A proline at the start of a helix marks this site on an archaeal HTH ArsR-type domain-containing protein, amid serines and positively charged side chains. The binder is a 91-residue helical miniprotein.

Target: MNYFICMDYDMLAFVKDGKYRIKVLQYLRDNPRLSSEIASYLAIKPASTSRILRDLKDKGLVNSISENTRTVLYSLSDKGKKILEVLK

Starting binder: SEEEDDAEVEELARELGLSSFELYYLIMNEADGAEDADERFRVILEVLRRLDREGVPEAYRAYAVPPPEMSEERIERLARAFYRALFEPEQ

Folding the sequences together gives this model.
Amino acid sequence: MNYFICMDYDMLAFVKDGKYRIKVLQYLRDNPRLSSEIASYLAIKPASTSRILRDLKDKGLVNSISENTRTVLYSLSDKGKKILEVLK
Amino acid sequence: SEEEDDAEVEELARELGLSSFELYYLIMNEADGAEDADERFRVILEVLRRLDREGVPEAYRAYAVPPPEMSEERIERLARAFYRALFEPEQ
């Protein structure tokens, strides 16, 4: 049985649009990641990485974690987890 | 060009003792609440002027570094670079 009954087709289109959004969400599935780790994984520049993460965060698909450290970790939100389940 | 923007941001990050990722996040975090493009650009300028006067905010500080030396022309170039990188629609 599919527990993700209510599909957000506009959000699915957003996630599928562009080269990297799905890859970032998949990379965050198991662990929070630094922006630098995400950039390295995708082989892209800091500016591009930061823009992708801003867009994902603006849509509520990722969270930024912990303000007590110098570096910011990103993690998948509950909404981001649900979108990935639908895509797989 | 995008390469010139990247280089300018990287230079500022080095002067501040931050990674480029940390600097982009600092700018994003301050400017994300702005209601329109003009306000967003104004906030970026304001943040850069604060960095020039006071250095890195305490929340991001791992090591004390002196404030960077920035002319108004450099601040304006950086503000445009940040705006293009983070907020300008891709065409």

All structures and binding effects here are computed, not measured, and may be mistaken. Each trial mutates the template, meaning the best binder so far. Target residues are labelled as such; all others are the binder's.

Trial 1. Asp6 in helix 1 forms a salt bridge with target Lys45, and loop residue Glu90 grazes target Arg51. Following D6I and E90T, how does binding compare with the template's?

Prediction: It is far worse, and no reliable pose emerges. Removing two acids that face positive charges may be costly, but their effects cannot be separated.

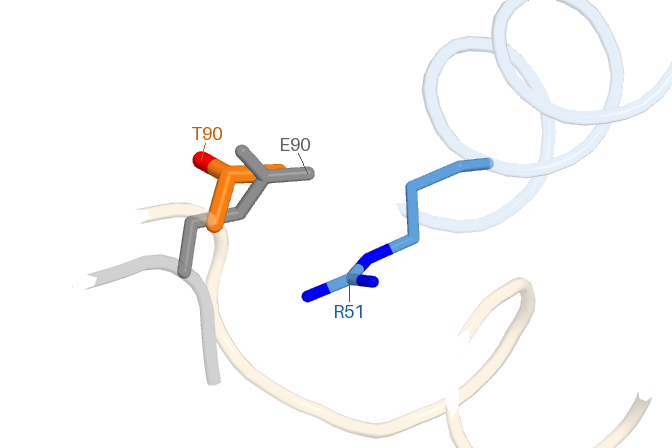
E90T overlaid on the template's pose near target Arg51, with the old side chain gray, the new one orange and target residues blue. These views use one predicted model apiece and draw its polar contacts as dashes; only those that persist from model to model count as bonds in the text.

Trial 2. Glu2 in helix 1 brushes target Lys45. Is the E2D version a better binder?

Prediction: No, it is poorer. The shorter acid holds no steady contact, though losing so faint a touch hardly explains the drop.

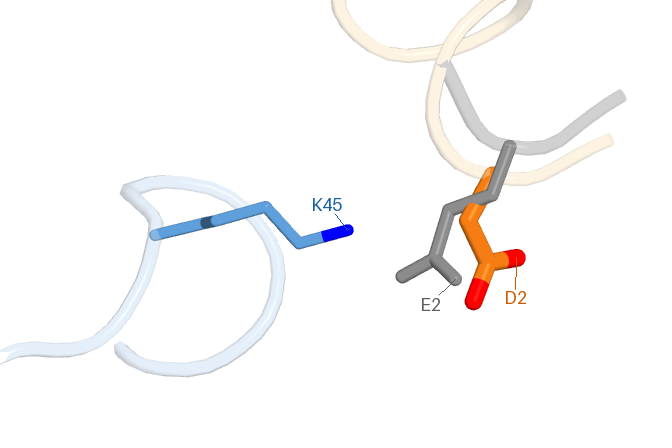
E2D near target Lys45.

Trial 3. In helix 2, Phe21 rests against target Ser35, Ser36, Ala39, Pro46 and Thr49, and Tyr24 against target Pro46, Ala47 and Ser50. Do F21W and Y24W bring stronger binding?

Prediction: No, binding weakens greatly, leaving no dependable pose. One or both tryptophans may be too bulky for the space around the proline.

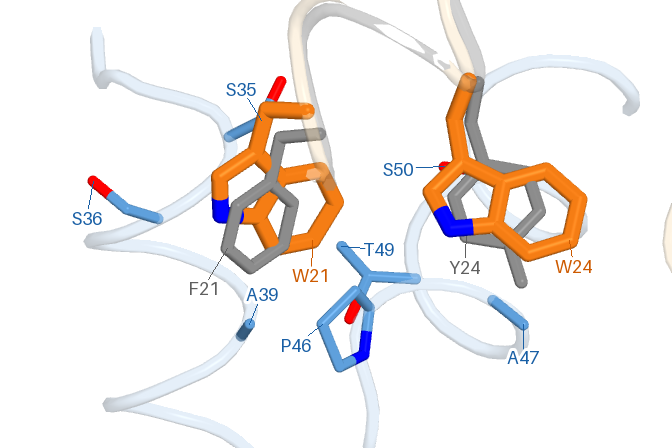
F21W and Y24W around target Ser35, Pro46 and Ser50.

Trial 4. In the loops, Asp32 pairs with target Arg54, and Glu88 makes a backbone hydrogen bond with target Arg51. How does binding fare after D32Y and E88K?

Prediction: It is much worse, and the binder cannot be placed with confidence. Together the mutations remove two acids and add a lysine, which probably suits these arginines poorly.

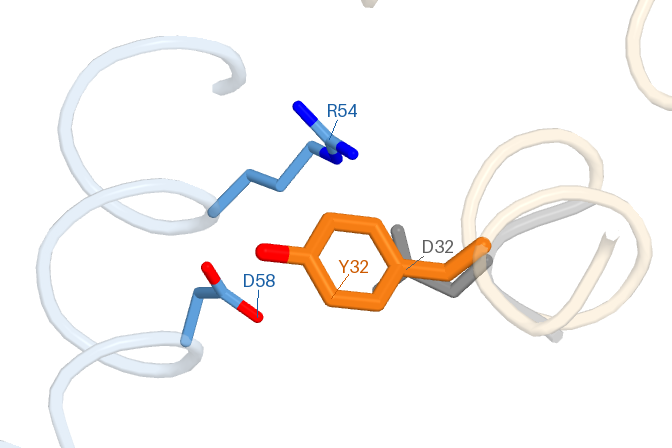
D32Y overlaid on the template's pose near target Arg54 and Asp58.

Trial 5. Tyr25 in helix 2 leans on target Val72. Does Y25D make a better binder?

Prediction: Yes, and it becomes the template. Asp25 hydrogen-bonds to target Ser35 and Tyr74 and packs against target Val72 and Tyr74. Met28 also reaches that tyrosine, and Asp32 and Arg40 gain salt bridges to target Lys57 and Asp58 respectively, although Phe21 loses target Thr49. A small hydrogen-bond acceptor likely fits the two hydroxyls better than a large ring.

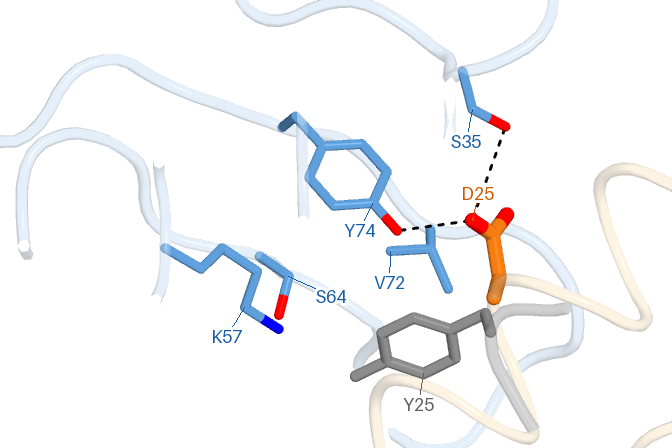
Y25D among target Ser35, Val72 and Tyr74.

Trial 6. Asp25 bonds to those two hydroxyls, while loop residue Pro89 skims target Arg51. Do D25N and P89D strengthen binding?

Prediction: No, binding weakens. Asn25 keeps both hydrogen bonds and Asp89 forms a salt bridge with target Arg51, but Asn25 and Met28 stop packing on target Tyr74, with Met28 touching target Ser50 instead. That loss, or a loop loosened without its proline, may outweigh the new bridge.

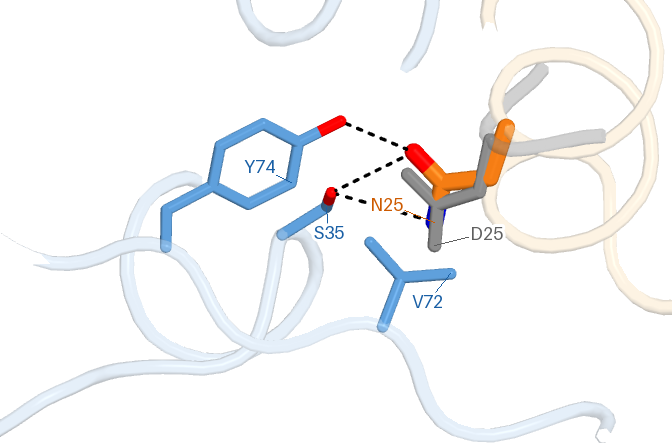
D25N beside target Ser35, Val72 and Tyr74.

Trial 7. Glu2 now grazes target Ser48, and Ser20 in helix 2 rests on target Pro46. Following E2H and S20V, how does the binder compare?

Prediction: It binds comparably, so the template stays. His2 makes no lasting contact and Val20 still meets the proline, suggesting that the serine hydroxyl is dispensable.

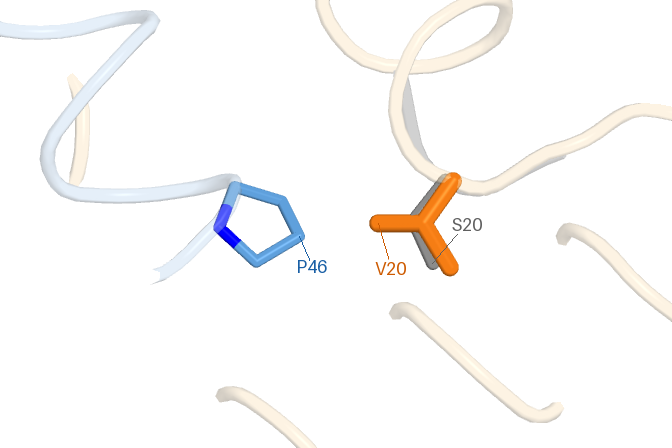
S20V against target Pro46.

Trial 8. Leu86 in helix 4 lies against target Ser50. Is the L86W version a better binder?

Prediction: Yes, and it is carried forward. Trp86 hydrogen-bonds to target Ser50 and packs on both it and target Arg54. Ala85 gains a backbone hydrogen bond with target Arg51, while Arg40 loses its salt bridge. The indole probably helps by offering a broad face and a hydrogen-bond donor, both of which leucine lacks.

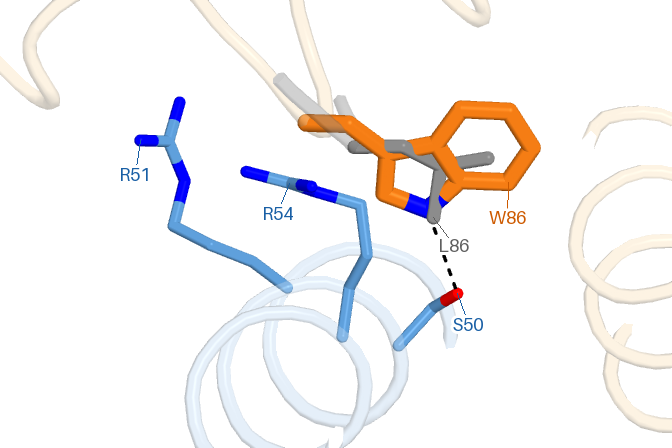
L86W beside target Ser50, Arg51 and Arg54.

Trial 9. Neither Ala31 in helix 2 nor loop residue Arg61 steadily touches the target. Do A31L and R61A bring stronger binding?

Prediction: Yes, stronger binding results, and both join the template. Leu31 just reaches target Arg54, Ala61 makes no steady contact, and Arg40 regains its bridge to target Asp58. Shedding a positive charge or filling space may help, but neither mutation can be credited alone.

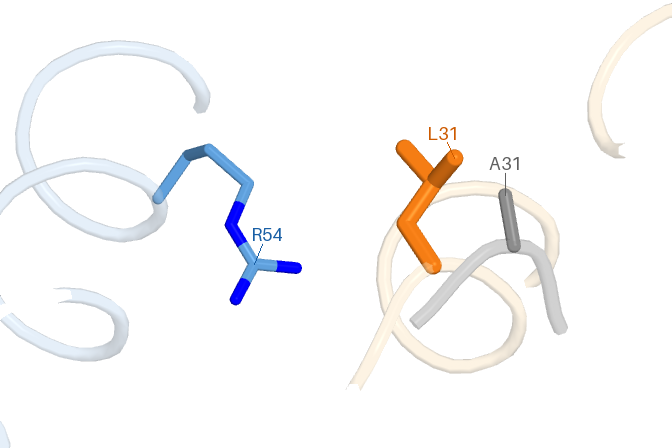
A31L near target Arg54.

Trial 10. Glu2 now forms a salt bridge with target Lys45. How does binding compare after E2Q?

Prediction: It is comparable, and the template stays. Gln2 has no steady partner, so this bridge seems to contribute little, which leaves the drop with E2D unexplained.

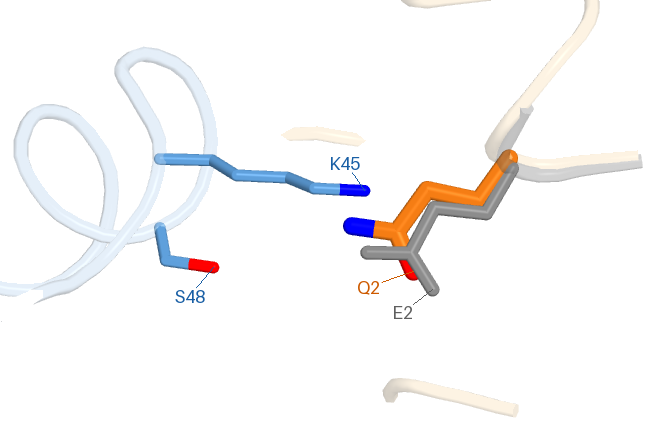
E2Q near target Lys45 and Ser48.

Trial 11. Asp6 also pairs with target Lys45. Does D6L make a better binder?

Prediction: No, the two are on par. Leu6 brushes target Ala47, and the Glu2 bridge disappears too. Pairing with this lysine appears optional, so losing the Asp6 charge may not explain trial 1.

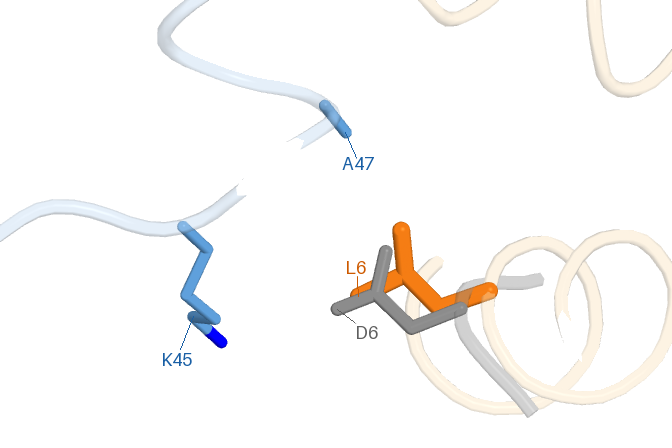
D6L near target Lys45 and Ala47.

Trial 12. Asn29 in helix 2 hydrogen-bonds to target Lys57 and Ser64. Does N29D strengthen binding?

Prediction: No, binding matches the template's. Asp29 keeps the serine bond and forms a salt bridge with the lysine. The cost of stripping water from a charge may cancel the added attraction.

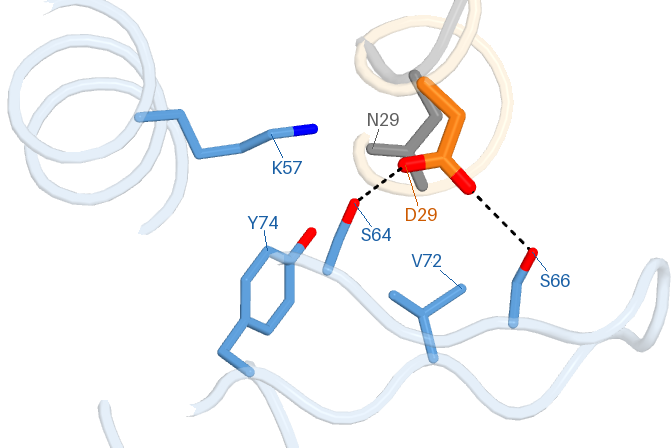
N29D beside target Lys57 and Ser64.

Trial 13. Phe21 covers target Ser35, Ser36, Ala39 and Pro46. Following F21V, how does the binder compare?

Prediction: It binds worse. Val21 reaches only target Ser36 and Pro46. Asp6 gains packing on target Lys45, but Asp25 loses its packing on target Tyr74, Arg40 its salt bridge, and Tyr60 its backbone bond with target Arg70. Valine likely underfills the patch, unsettling contacts elsewhere.

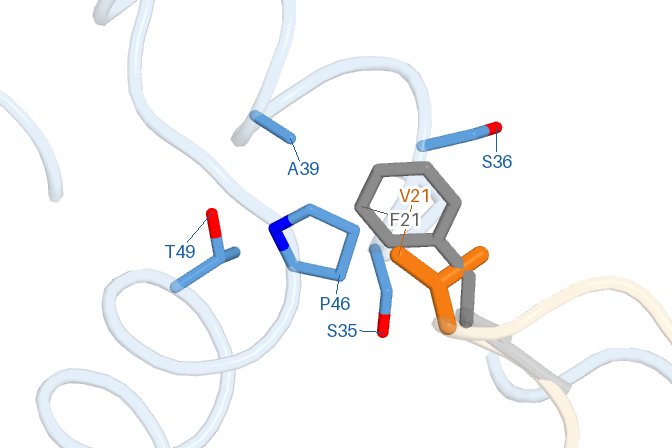
F21V facing target Ser35, Ser36, Ala39 and Pro46.

Trial 14. With Phe21 on that same patch, is the F21Y version a better binder?

Prediction: No, they are on par. Tyr21 keeps the same partners, suggesting that the ring does the work and the hydroxyl is merely tolerated.

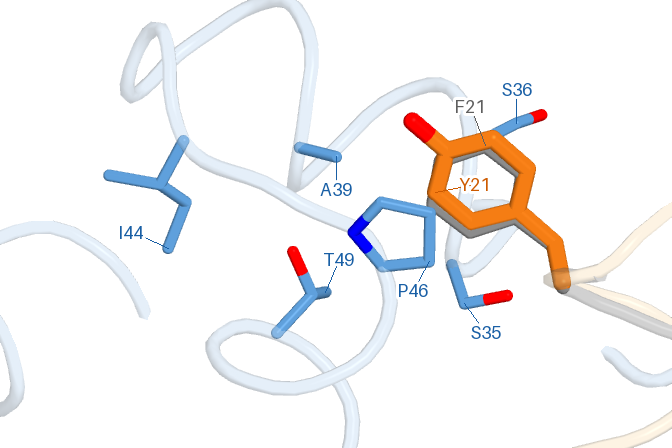
F21Y facing target Ser35, Ser36, Ala39 and Pro46.

Trial 15. Tyr24 spans target Pro46, Ala47 and Ser50. Does Y24V bring stronger binding?

Prediction: No, binding weakens sharply. Val24 only grazes target Ser50, and Ser20 loses touch with target Pro46. A short, branched side chain apparently cannot replace the ring's flat cover over this helix.

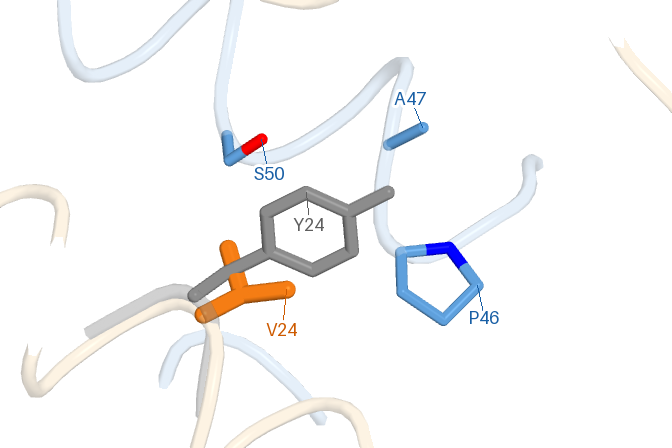
Y24V opposite target Pro46, Ala47 and Ser50.

Trial 16. Loop residue Ala59 lightly touches target Asn68. How does binding compare after A59R?

Prediction: It is about the same. Arg59 packs on the asparagine, but contact between flexible loop residues is probably worth little.

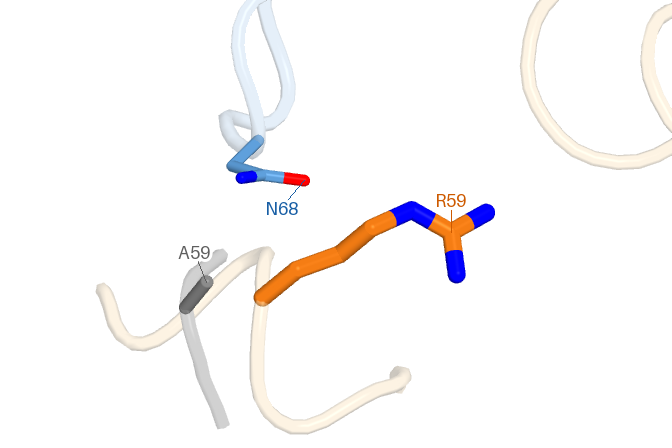
A59R beside target Asn68.

Trial 17. Pro89 skims target Arg51. Does P89N make a better binder?

Prediction: No, they are level. Asn89 is just as loosely engaged. Glu90 loses its packing and salt bridge with target Arg51, while Ala59 settles against target Asn68. Neither the proline nor that bridge seems essential.

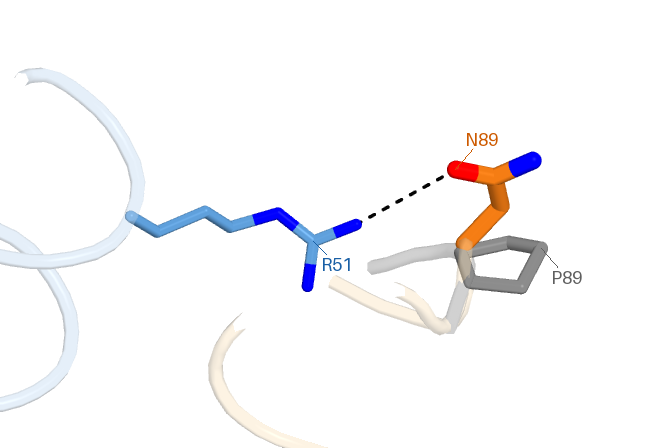
P89N near target Arg51.

Trial 18. Asp25 bonds to target Ser35 and Tyr74 and packs on target Val72 and Tyr74. Does D25N alone strengthen binding?

Prediction: No, binding matches the template's. Asn25 preserves all these contacts, so hydrogen bonding likely matters more than charge. This casts suspicion on P89D in trial 6, although the template has since changed.

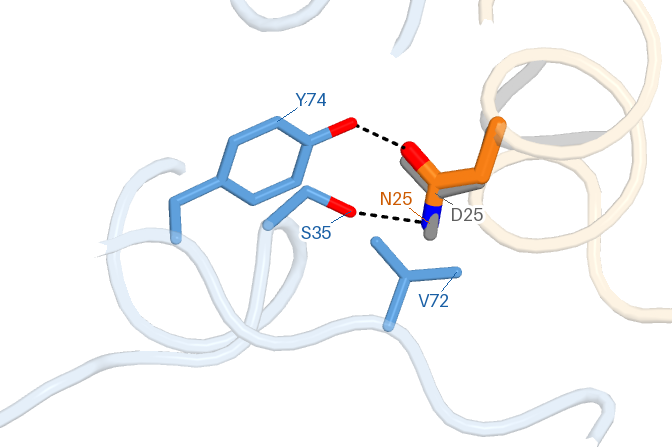
D25N among target Ser35, Val72 and Tyr74.

Trial 19. Starting again from Asp25 and its bonds to the two hydroxyls, how does binding compare after D25P?

Prediction: It is far worse, and the pose shifts. Pro25 retains only target Val72. Glu2 and Asp6 leave target Lys45, and Gly17 loses its backbone bond with target Arg70. New contacts, including Glu2 with target Arg51 and Leu26 with target Arg70, do not compensate. Proline's side chain cannot hydrogen-bond and probably distorts helix 2.

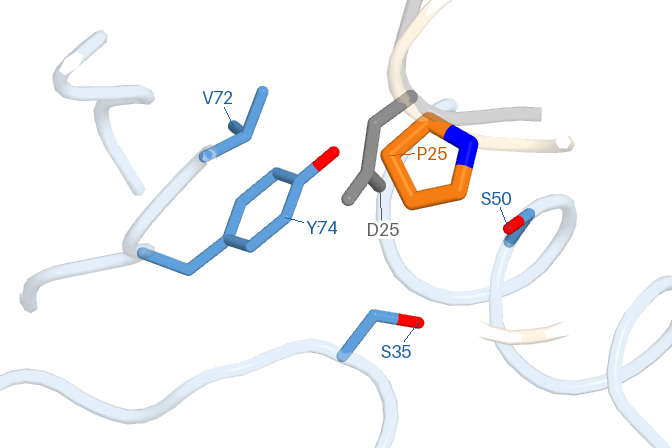
D25P near target Ser35, Ser50, Val72 and Tyr74.

The best design is the template from trial 9, carrying Y25D, A31L, R61A and L86W. It has a confidently modelled interface and is predicted to bind far better than the start.

Final binder: SEEEDDAEVEELARELGLSSFELYDLIMNELDGAEDADERFRVILEVLRRLDREGVPEAYAAYAVPPPEMSEERIERLARAFYRAWFEPEQ

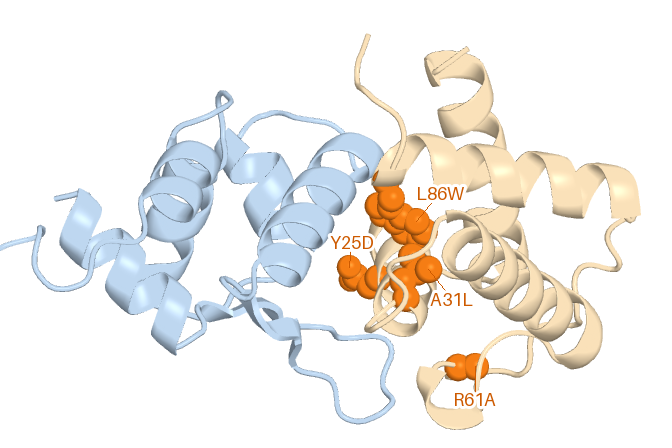
The final complex, with the target pale blue, the binder pale orange and the mutated side chains as orange spheres.

The predictions favor an interface carried by helix 2. Around target Pro46, they favor Phe or Tyr at binder position 21 and Tyr at 24. Position 25 suits a small hydrogen-bonding side chain, Asp or Asn, facing target Ser35 and Tyr74. From helix 4, Trp86 adds packing and a hydrogen bond at target Ser50 while covering Arg54. Leu31 and Ala61 are favored as a pair.

The best model also keeps Glu22 against target Arg70 and Asp32 against target Arg54 and Lys57, though neither is tested alone, and extra salt bridges bring no assured gain. The predictions argue against valine at 21 or 24, tryptophan at both, proline at 25, aspartate at 2, and the combinations D6I with E90T, D32Y with E88K, and D25N with P89D.